# Shaping a minibinder against YbeY

A tryptophan on a target helix is the landmark of this binding site, which extends across neighboring strands and loops. The target is endoribonuclease YbeY from an Actinomycetes bacterium.

Target sequence: MTIEITNKSGELVPTESVRDLLQNSLVELKLNPECEVNLVFVDIEEMTELHIKWMDEGGPTDVLSFPMDMPAAENEAVTLGDIVIAPVVAAQQAVSAGHSIDHEIFILAAHGLLHILGYDHATADEEKVMFALQEDLVEKYQESA

Starting binder sequence: SRPDRLYREAFYRAKRVFKRNGLRLTEEDARRAVREVSPDAPEDEVEFLAYAIWLVLTALGER

Computed backbone of the complex, before any changes:
Amino acid sequence: MTIEITNKSGELVPTESVRDLLQNSLVELKLNPECEVNLVFVDIEEMTELHIKWMDEGGPTDVLSFPMDMPAAENEAVTLGDIVIAPVVAAQQAVSAGHSIDHEIFILAAHGLLHILGYDHATADEEKVMFALQEDLVEKYQESA
Amino acid sequence: SRPDRLYREAFYRAKRVFKRNGLRLTEEDARRAVREVSPDAPEDEVEFLAYAIWLVLTALGER
């Protein structure tokens, strides 16, 4: 499997659905399906430790991503990067947004994937593109599931 | 970019240690990997990257 997911969080998470979402997303983004992504669900203490060390960069986040290799040629299979998600934080945000926890986790996973692919939201135009694509990936996955 | 390259190179260096040690890695091992790639990196950057690398690699060993 090229999408490696580990749940260290102690929470119930939809691991197989997230794997399918990320695999479908690679296809939708026209990436080699043999590209690798590592995703780790962590507890609140682990995410807080990462967040404290990263606070100089900005506000808190419920997902962190670490880009690694970028495809240099069409259809190159590479290790795209690592994604870290705190499902307890996602659950809190889901309540605030009126979404299911699973839906929020799907959004965070797609967000992390797009970030390791170099999408950004530093400007309003970039934000529109990234969030629209993020929503499209999740919606298409859920419609096909 | 340079931060992406540092994480990537340190990750692969730490992964070799991880595999050699029977799928085990300490935070100190990860810190050493980051420092070997970037001897002059600020300590807070070393600690952040090392913690992230350690967390991901040890999670992979638990699968």
């Amino acid at each position: 499997m090229t999408i490696e997911i580990t749940n260290k969080s102690g929470e119930l998470v939809p691991t197989e659905s997230v794997r399918d979402l990320l695999q479908n997303s690679l296809v939708e983004l026209k990436l080699n399906p043999e590209c690798e992504v590592n995703l780790v669900f962590v507890d609140i203490e682990e995410m807080t430790e990462l967040h404290i060390k990263w606070m100089d960069e900005g506000g808190p986040t419920d997902v962190l991503s670490f880009p690694m290799d970028m495809p240099a040629a069409e259809n190159e299979a590479v290790t795209l990067g690592d994604i870290v998600i705190a499902p307890v934080v996602a659950a809190q945000q889901a309540v605030s947004a009126g979404h299911s926890i699973d839906h929020e986790i799907f959004i965070l996973a797609a967000h992390g994937l797009l970030h390791i692919l170099g999408y950004d939201h530093a400007t309003a135009d970039e934000e529109k593109v990234m969030f629209a694509l993020q929503e499209d990936l999740v919606e298409k996955y859920q419609e096909s599931a | 970019s340079r931060p992406d390259r540092l994480y990537r190179e340190a990750f692969y260096r730490a992964k070799r240690v991880f595999k050699r040690n029977g799928l085990r890695l300490t935070e100190e091992d990860a810190r050493r990997a980051v420092r070997e790639v970037s001897p002059d990196a600020p300590e807070d950057e070393v600690e952040f990257l090392a913690y992230a690398i350690w967390l991901v690699l040890t999670a992979l060993g638990e699968r």

The binder's helix 1 lies along target residues F66 to D69 and reaches D82. Its helix 3 runs from the target helix bearing that tryptophan, W54, to the strand bearing T6. All structures and changes in binding described here come from computation, not experiment. Each round mutates the best design so far, called the template.

## Round 1

What does P3I, near the start of helix 1, do?

It gives a better predicted binder. P3 has no lasting contact with the target, whereas I3 rests against target W54. The added hydrophobic contact may help, as may replacing a proline in a helix. P3I enters the template.

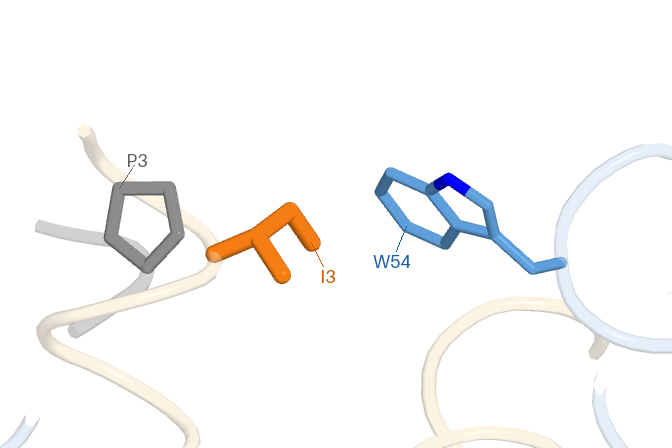
P3I beside target W54, with the old side chain in gray, the new one in orange and the target's residue in blue. Dashes in these pictures mark polar contacts in a single prediction; only those that persist from model to model count as bonds in the text.

## Round 2

How does L55G in helix 3 fare?

It is predicted to destabilize the complex severely. L55 sits against target K8 and V42, and the glycine variant cannot be placed reliably on the target. Glycine offers no side chain and tends to loosen helices, either of which could explain the loss.

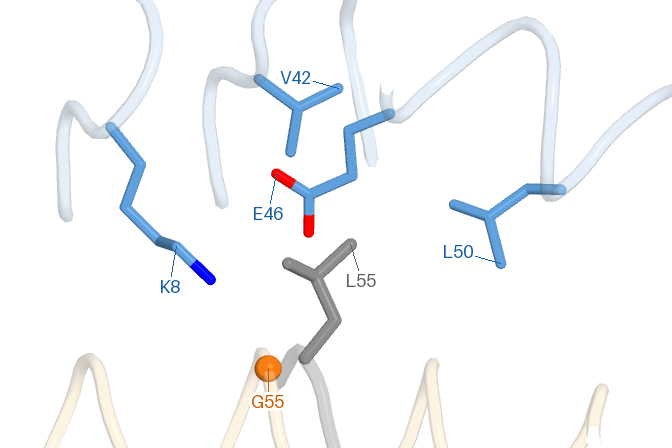
L55G with target K8, V42, E46 and L50.

## Round 3

What follows from R8K in helix 1?

The mutation is predicted to be tolerated, and the template stays as it is. Like arginine, lysine lies against target M68 and forms a salt bridge with target D69. Both side chains supply a long stem ending in a positive charge.

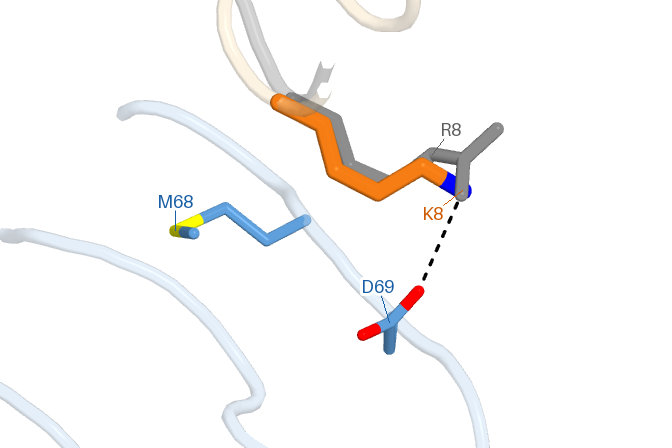
R8K with target M68 and D69.

## Round 4

What happens with D4R+A59R, which alters helices 1 and 3?

This variant is expected to be a much weaker binder. In the template, D4 touches target P67, while A59 fits against target T6 and V40 and makes a backbone hydrogen bond to T6. No dependable binding arrangement emerges with the arginines. Crowding at position 59 is plausible, but neither mutation is tested alone.

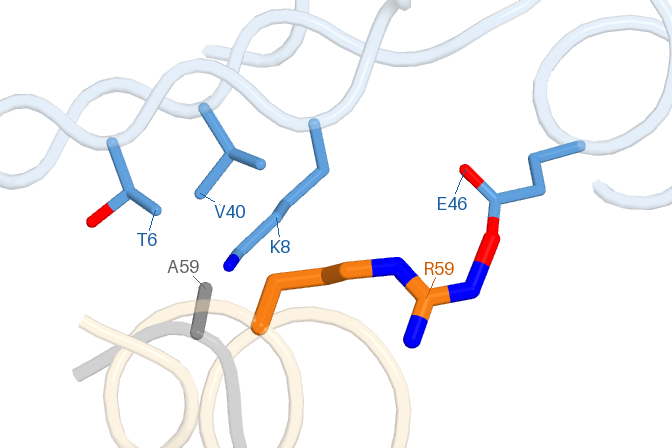
A59R with target T6, K8, V40 and E46.

## Round 5

How does the design respond to F48Y in helix 3?

Predicted binding is essentially unchanged, so the template keeps F48. Either ring nestles among target L50, K53, W54 and F66. The extra hydroxyl appears to find room without adding anything useful.

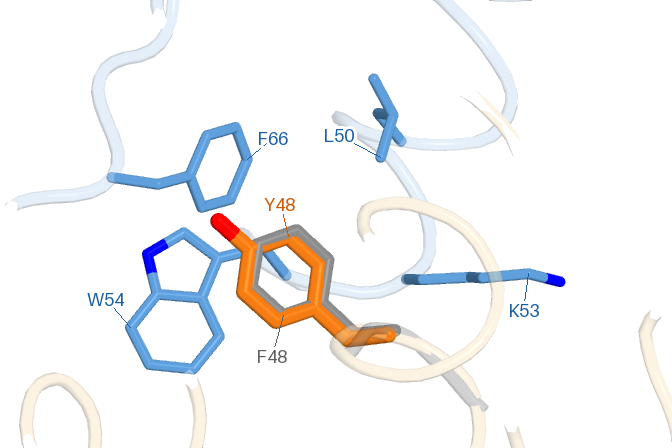
F48Y with target L50, K53, W54 and F66.

## Round 6

What is the effect of R8V?

It is predicted to be highly damaging. Valine still touches target M68 but cannot form arginine's salt bridge with target D69. Since lysine is tolerated, the lost charge is a reasonable suspect, at least with the rest of the binder unchanged.

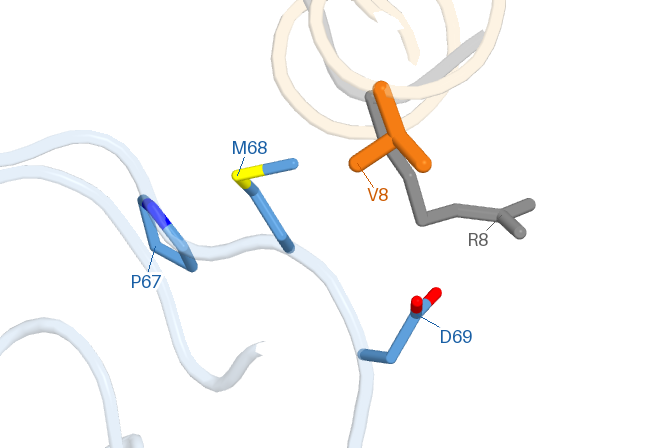
R8V with target P67, M68 and D69.

## Round 7

Where does F48S+Y51N, in helix 3, leave the design?

The result is a far poorer predicted binder. S48 retains target K53 but gives up L50, W54 and F66. N51 keeps target L50 and trades the tyrosine's contacts with E49 and K53 for a hydrogen bond to E46.

Binder L49 now reaches target W54, and binder L55 reaches target V40 and V84. These gains apparently cannot replace the lost aromatic surface, though the cost cannot be divided between the mutations.

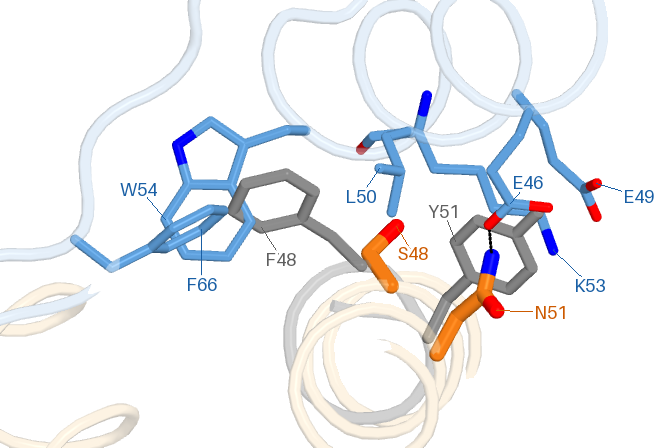
F48S+Y51N with target E46, E49, L50, K53, W54 and F66.

## Round 8

What does V56L in helix 3 bring?

The complex is predicted to be greatly destabilized. V56 touches target D82, and leucine extends to V40 and F66 as well. Meanwhile, binder Y7, Y51 and L55 lose their packing against target D82, K53 and V42, respectively. The larger side chain may wedge the surfaces apart, gaining contacts at its neighbors' expense.

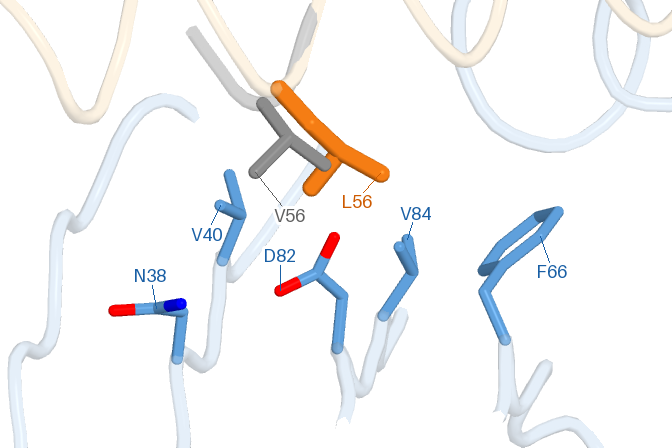
V56L with target N38, V40, F66, D82 and V84.

## Round 9

How does Y7R in helix 1 turn out?

A much weaker binder is expected. Y7 lies against target F66, M68 and D82 and hydrogen-bonds to D82, while the arginine variant finds no convincing placement. Arginine could in principle pair with that aspartate, so the result suggests that the ring's shape matters here.

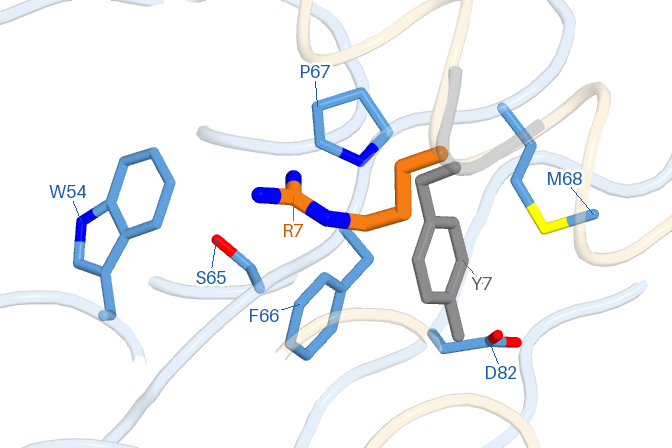
Y7R overlaid on the template's pose, with target residues including F66, M68 and D82.

## Round 10

What comes of Y51R?

It makes about as good a predicted binder as the template, which retains Y51. The tyrosine leans on target E49, L50 and K53. Arginine keeps L50 and forms a salt bridge with target E46, while binder L55 picks up target V40 and V84. The new interactions seem to balance those lost.

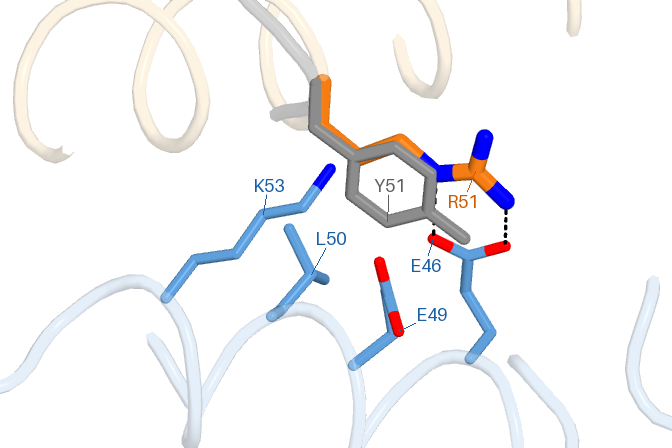
Y51R with target E46, E49, L50 and K53.

## Round 11

How does F48Y+V56E compare with the template?

The pair is predicted to be very damaging. F48 normally meets target L50, K53, W54 and F66, and V56 meets target D82, but this variant has no reliable bound structure. Because F48Y alone is tolerated, suspicion falls on V56E, which would put a negative charge beside the aspartate.

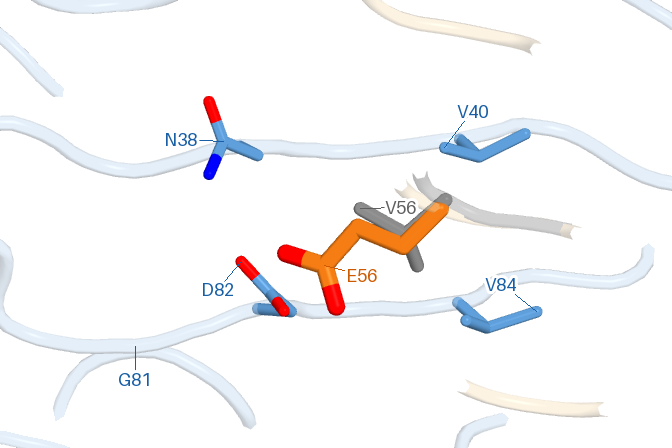
V56E overlaid on the template's pose, with target N38, V40, G81, D82 and V84.

## Round 12

What results from E47P+R63M, in helix 3 and the terminal loop?

This design is a poorer predicted binder. E47 rests on target K53, which proline only grazes. R63, although near the like-charged target R19, forms a salt bridge with target E4 and a hydrogen bond to the backbone of target I5. Methionine holds no consistent contact. Either the lost polar interactions or a proline in the helix could be responsible.

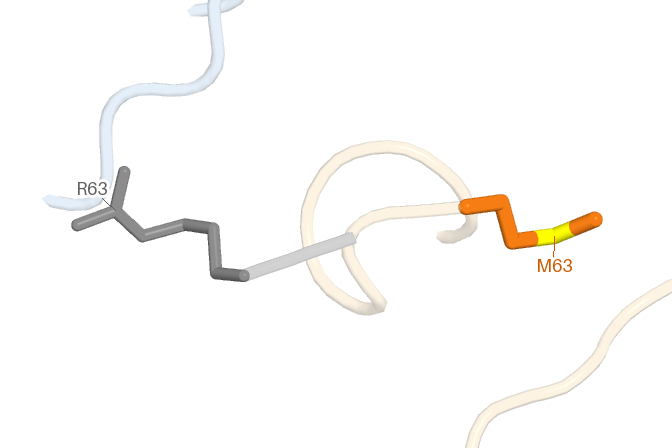
R63M, with the old binder overlaid on the new pose and no target residue near enough to draw.

## Round 13

What does R8T+F48R do to the complex?

Its predicted stability hardly changes, and the template stands. T8 keeps target M68 but loses the salt bridge to D69, while R48 keeps target K53 and W54 but loses L50 and F66. Elsewhere, binder F11, Y12 and L49 gain contacts with target D82, T79 and W54, respectively.

These gains may compensate, though the contacts do not clearly explain the contrast with R8V. Neither a charge at position 8 nor a ring at 48 appears essential in every context.

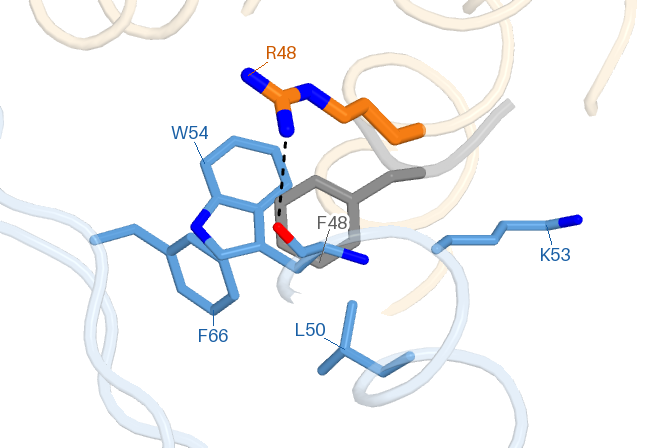
F48R with target L50, K53, W54 and F66.

## Round 14

How does F18W+R63H, in helix 1 and the terminal loop, perform?

It is expected to be a stronger binder, and both mutations join the template. Position 18 has no persistent target contact with either ring. H63 hydrogen-bonds to target T6, giving up arginine's salt bridge with target E4 but also removing a positive charge near target R19. Binder I3 loses its contact with target W54.

The gain could reflect the new hydrogen bond, less repulsion or an effect of W18 within the binder. Neither mutation can be credited alone.

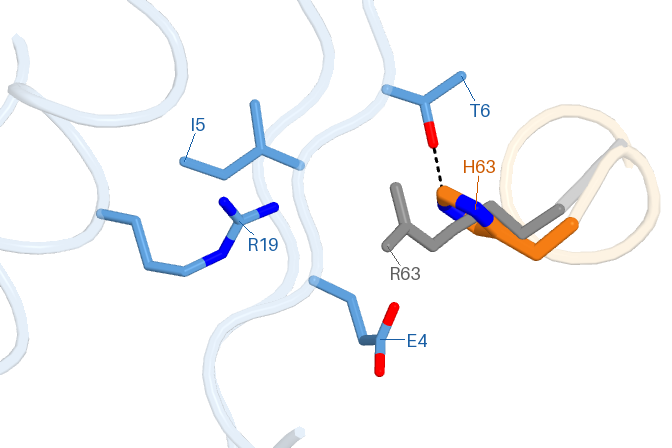
R63H with target E4, I5, T6 and R19.

## Round 15

What is the outcome of F11R in helix 1?

The mutation is predicted to stabilize the complex and is carried forward. F11 lies against target M68. Arginine preserves that contact and adds a salt bridge to target D82. It probably suits this spot because its stem can cover the methionine while its charged tip reaches the aspartate.

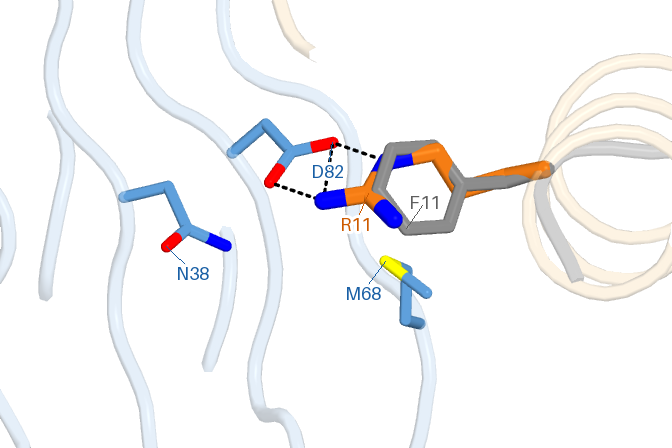
F11R with target N38, M68 and D82.

## Round 16

What does V56E do by itself on this template?

It is predicted to destabilize the complex drastically. Valine sits against target D82, and with glutamate no trustworthy binding mode appears. This supports the reading of round 11. Charge repulsion is a likely contributor, and the V56L result suggests that size also matters.

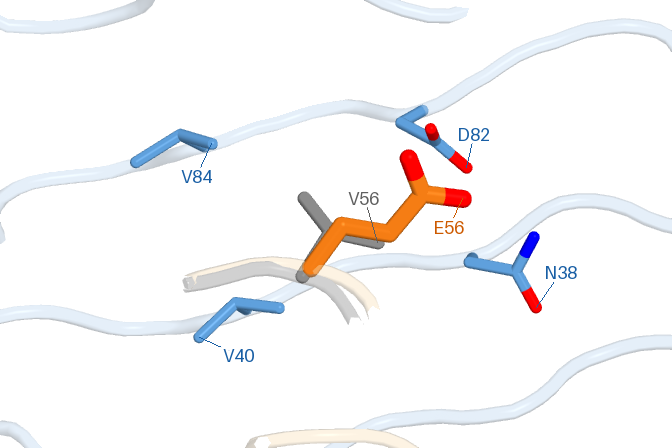
V56E overlaid on the template's pose, with target N38, V40, D82 and V84.

## Round 17

How does D44N in helix 3 play out?

It is predicted to be tolerated without benefit, so D44 remains. Aspartate and asparagine both merely brush target K53. So marginal a contact probably makes the charge unimportant.

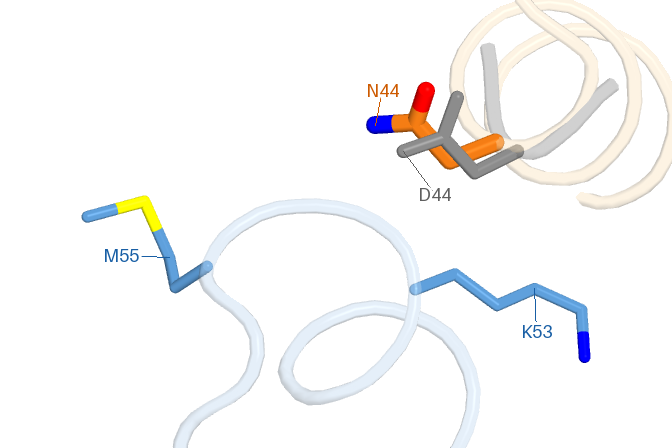
D44N with target K53 and M55.

## Round 18

What does Y12K+A59S, in helices 1 and 3, produce?

The variant is expected to be a weaker binder and is not kept. Y12 touches target M68 and D69 and hydrogen-bonds to D69, whereas K12 offers only a salt bridge to D69. S59 preserves alanine's contacts with target T6 and V40, including the backbone hydrogen bond, but loses target K8.

Binder K15 gains a salt bridge to target E36. However, binder F48 and L60 part from target L50 and E4, respectively, and binder H63 loses a hydrogen bond that the current template makes to the backbone of target I5. Either mutation could underlie these scattered losses.

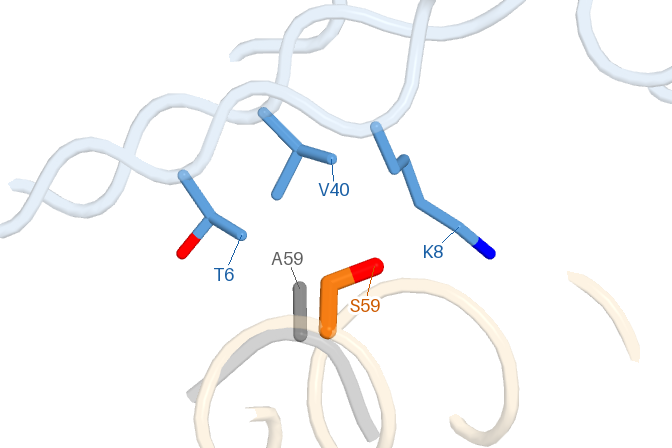
A59S with target T6, K8 and V40.

## The resulting design

The best design is the template from round 15, carrying P3I+F11R+F18W+R63H. It is a far better predicted binder than the start, and its interface is modelled with confidence.

Final binder sequence: SRIDRLYREARYRAKRVWKRNGLRLTEEDARRAVREVSPDAPEDEVEFLAYAIWLVLTALGEH

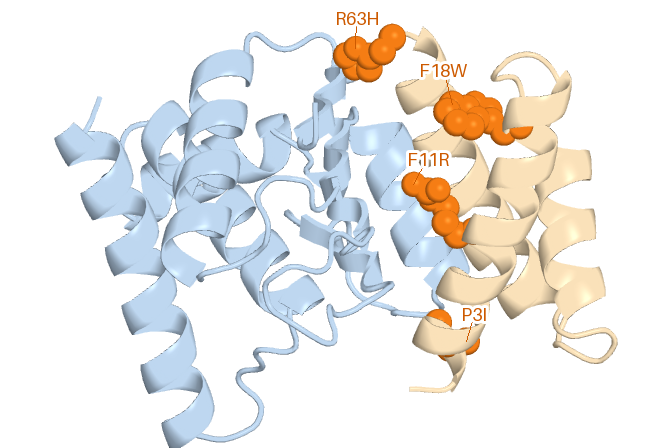
The whole final complex, with the target in pale blue, the binder in pale orange and side chains that differ from the start as orange spheres.

## What this target wants from a binder

On helix 1, the predictions favor side chains that cover target M68 while offering a polar partner to a nearby aspartate. Binder Y7 and R11 do this at target D82, and binder R8 and Y12 at target D69. Lysine also serves at position 8, and isoleucine is preferred to proline at 3.

On helix 3, they favor large side chains at 48 and 51 against the target helix: phenylalanine or tyrosine at 48, and tyrosine or arginine at 51. Toward the target's strands, they favor leucine at 55, a compact valine at 56 and, less certainly, alanine at 59. Histidine at 63, hydrogen-bonded to target I5 and T6, is favored together with binder W18.

The predictions argue against arginine at 7, valine at 8, glycine at 55, and leucine or glutamate at 56. They also disfavor small polar residues at both 48 and 51, along with D4R+A59R, E47P+R63M and Y12K+A59S, each known only as a pair. Overall, they favor adding a polar interaction while preserving the packing already in place, as F11R does.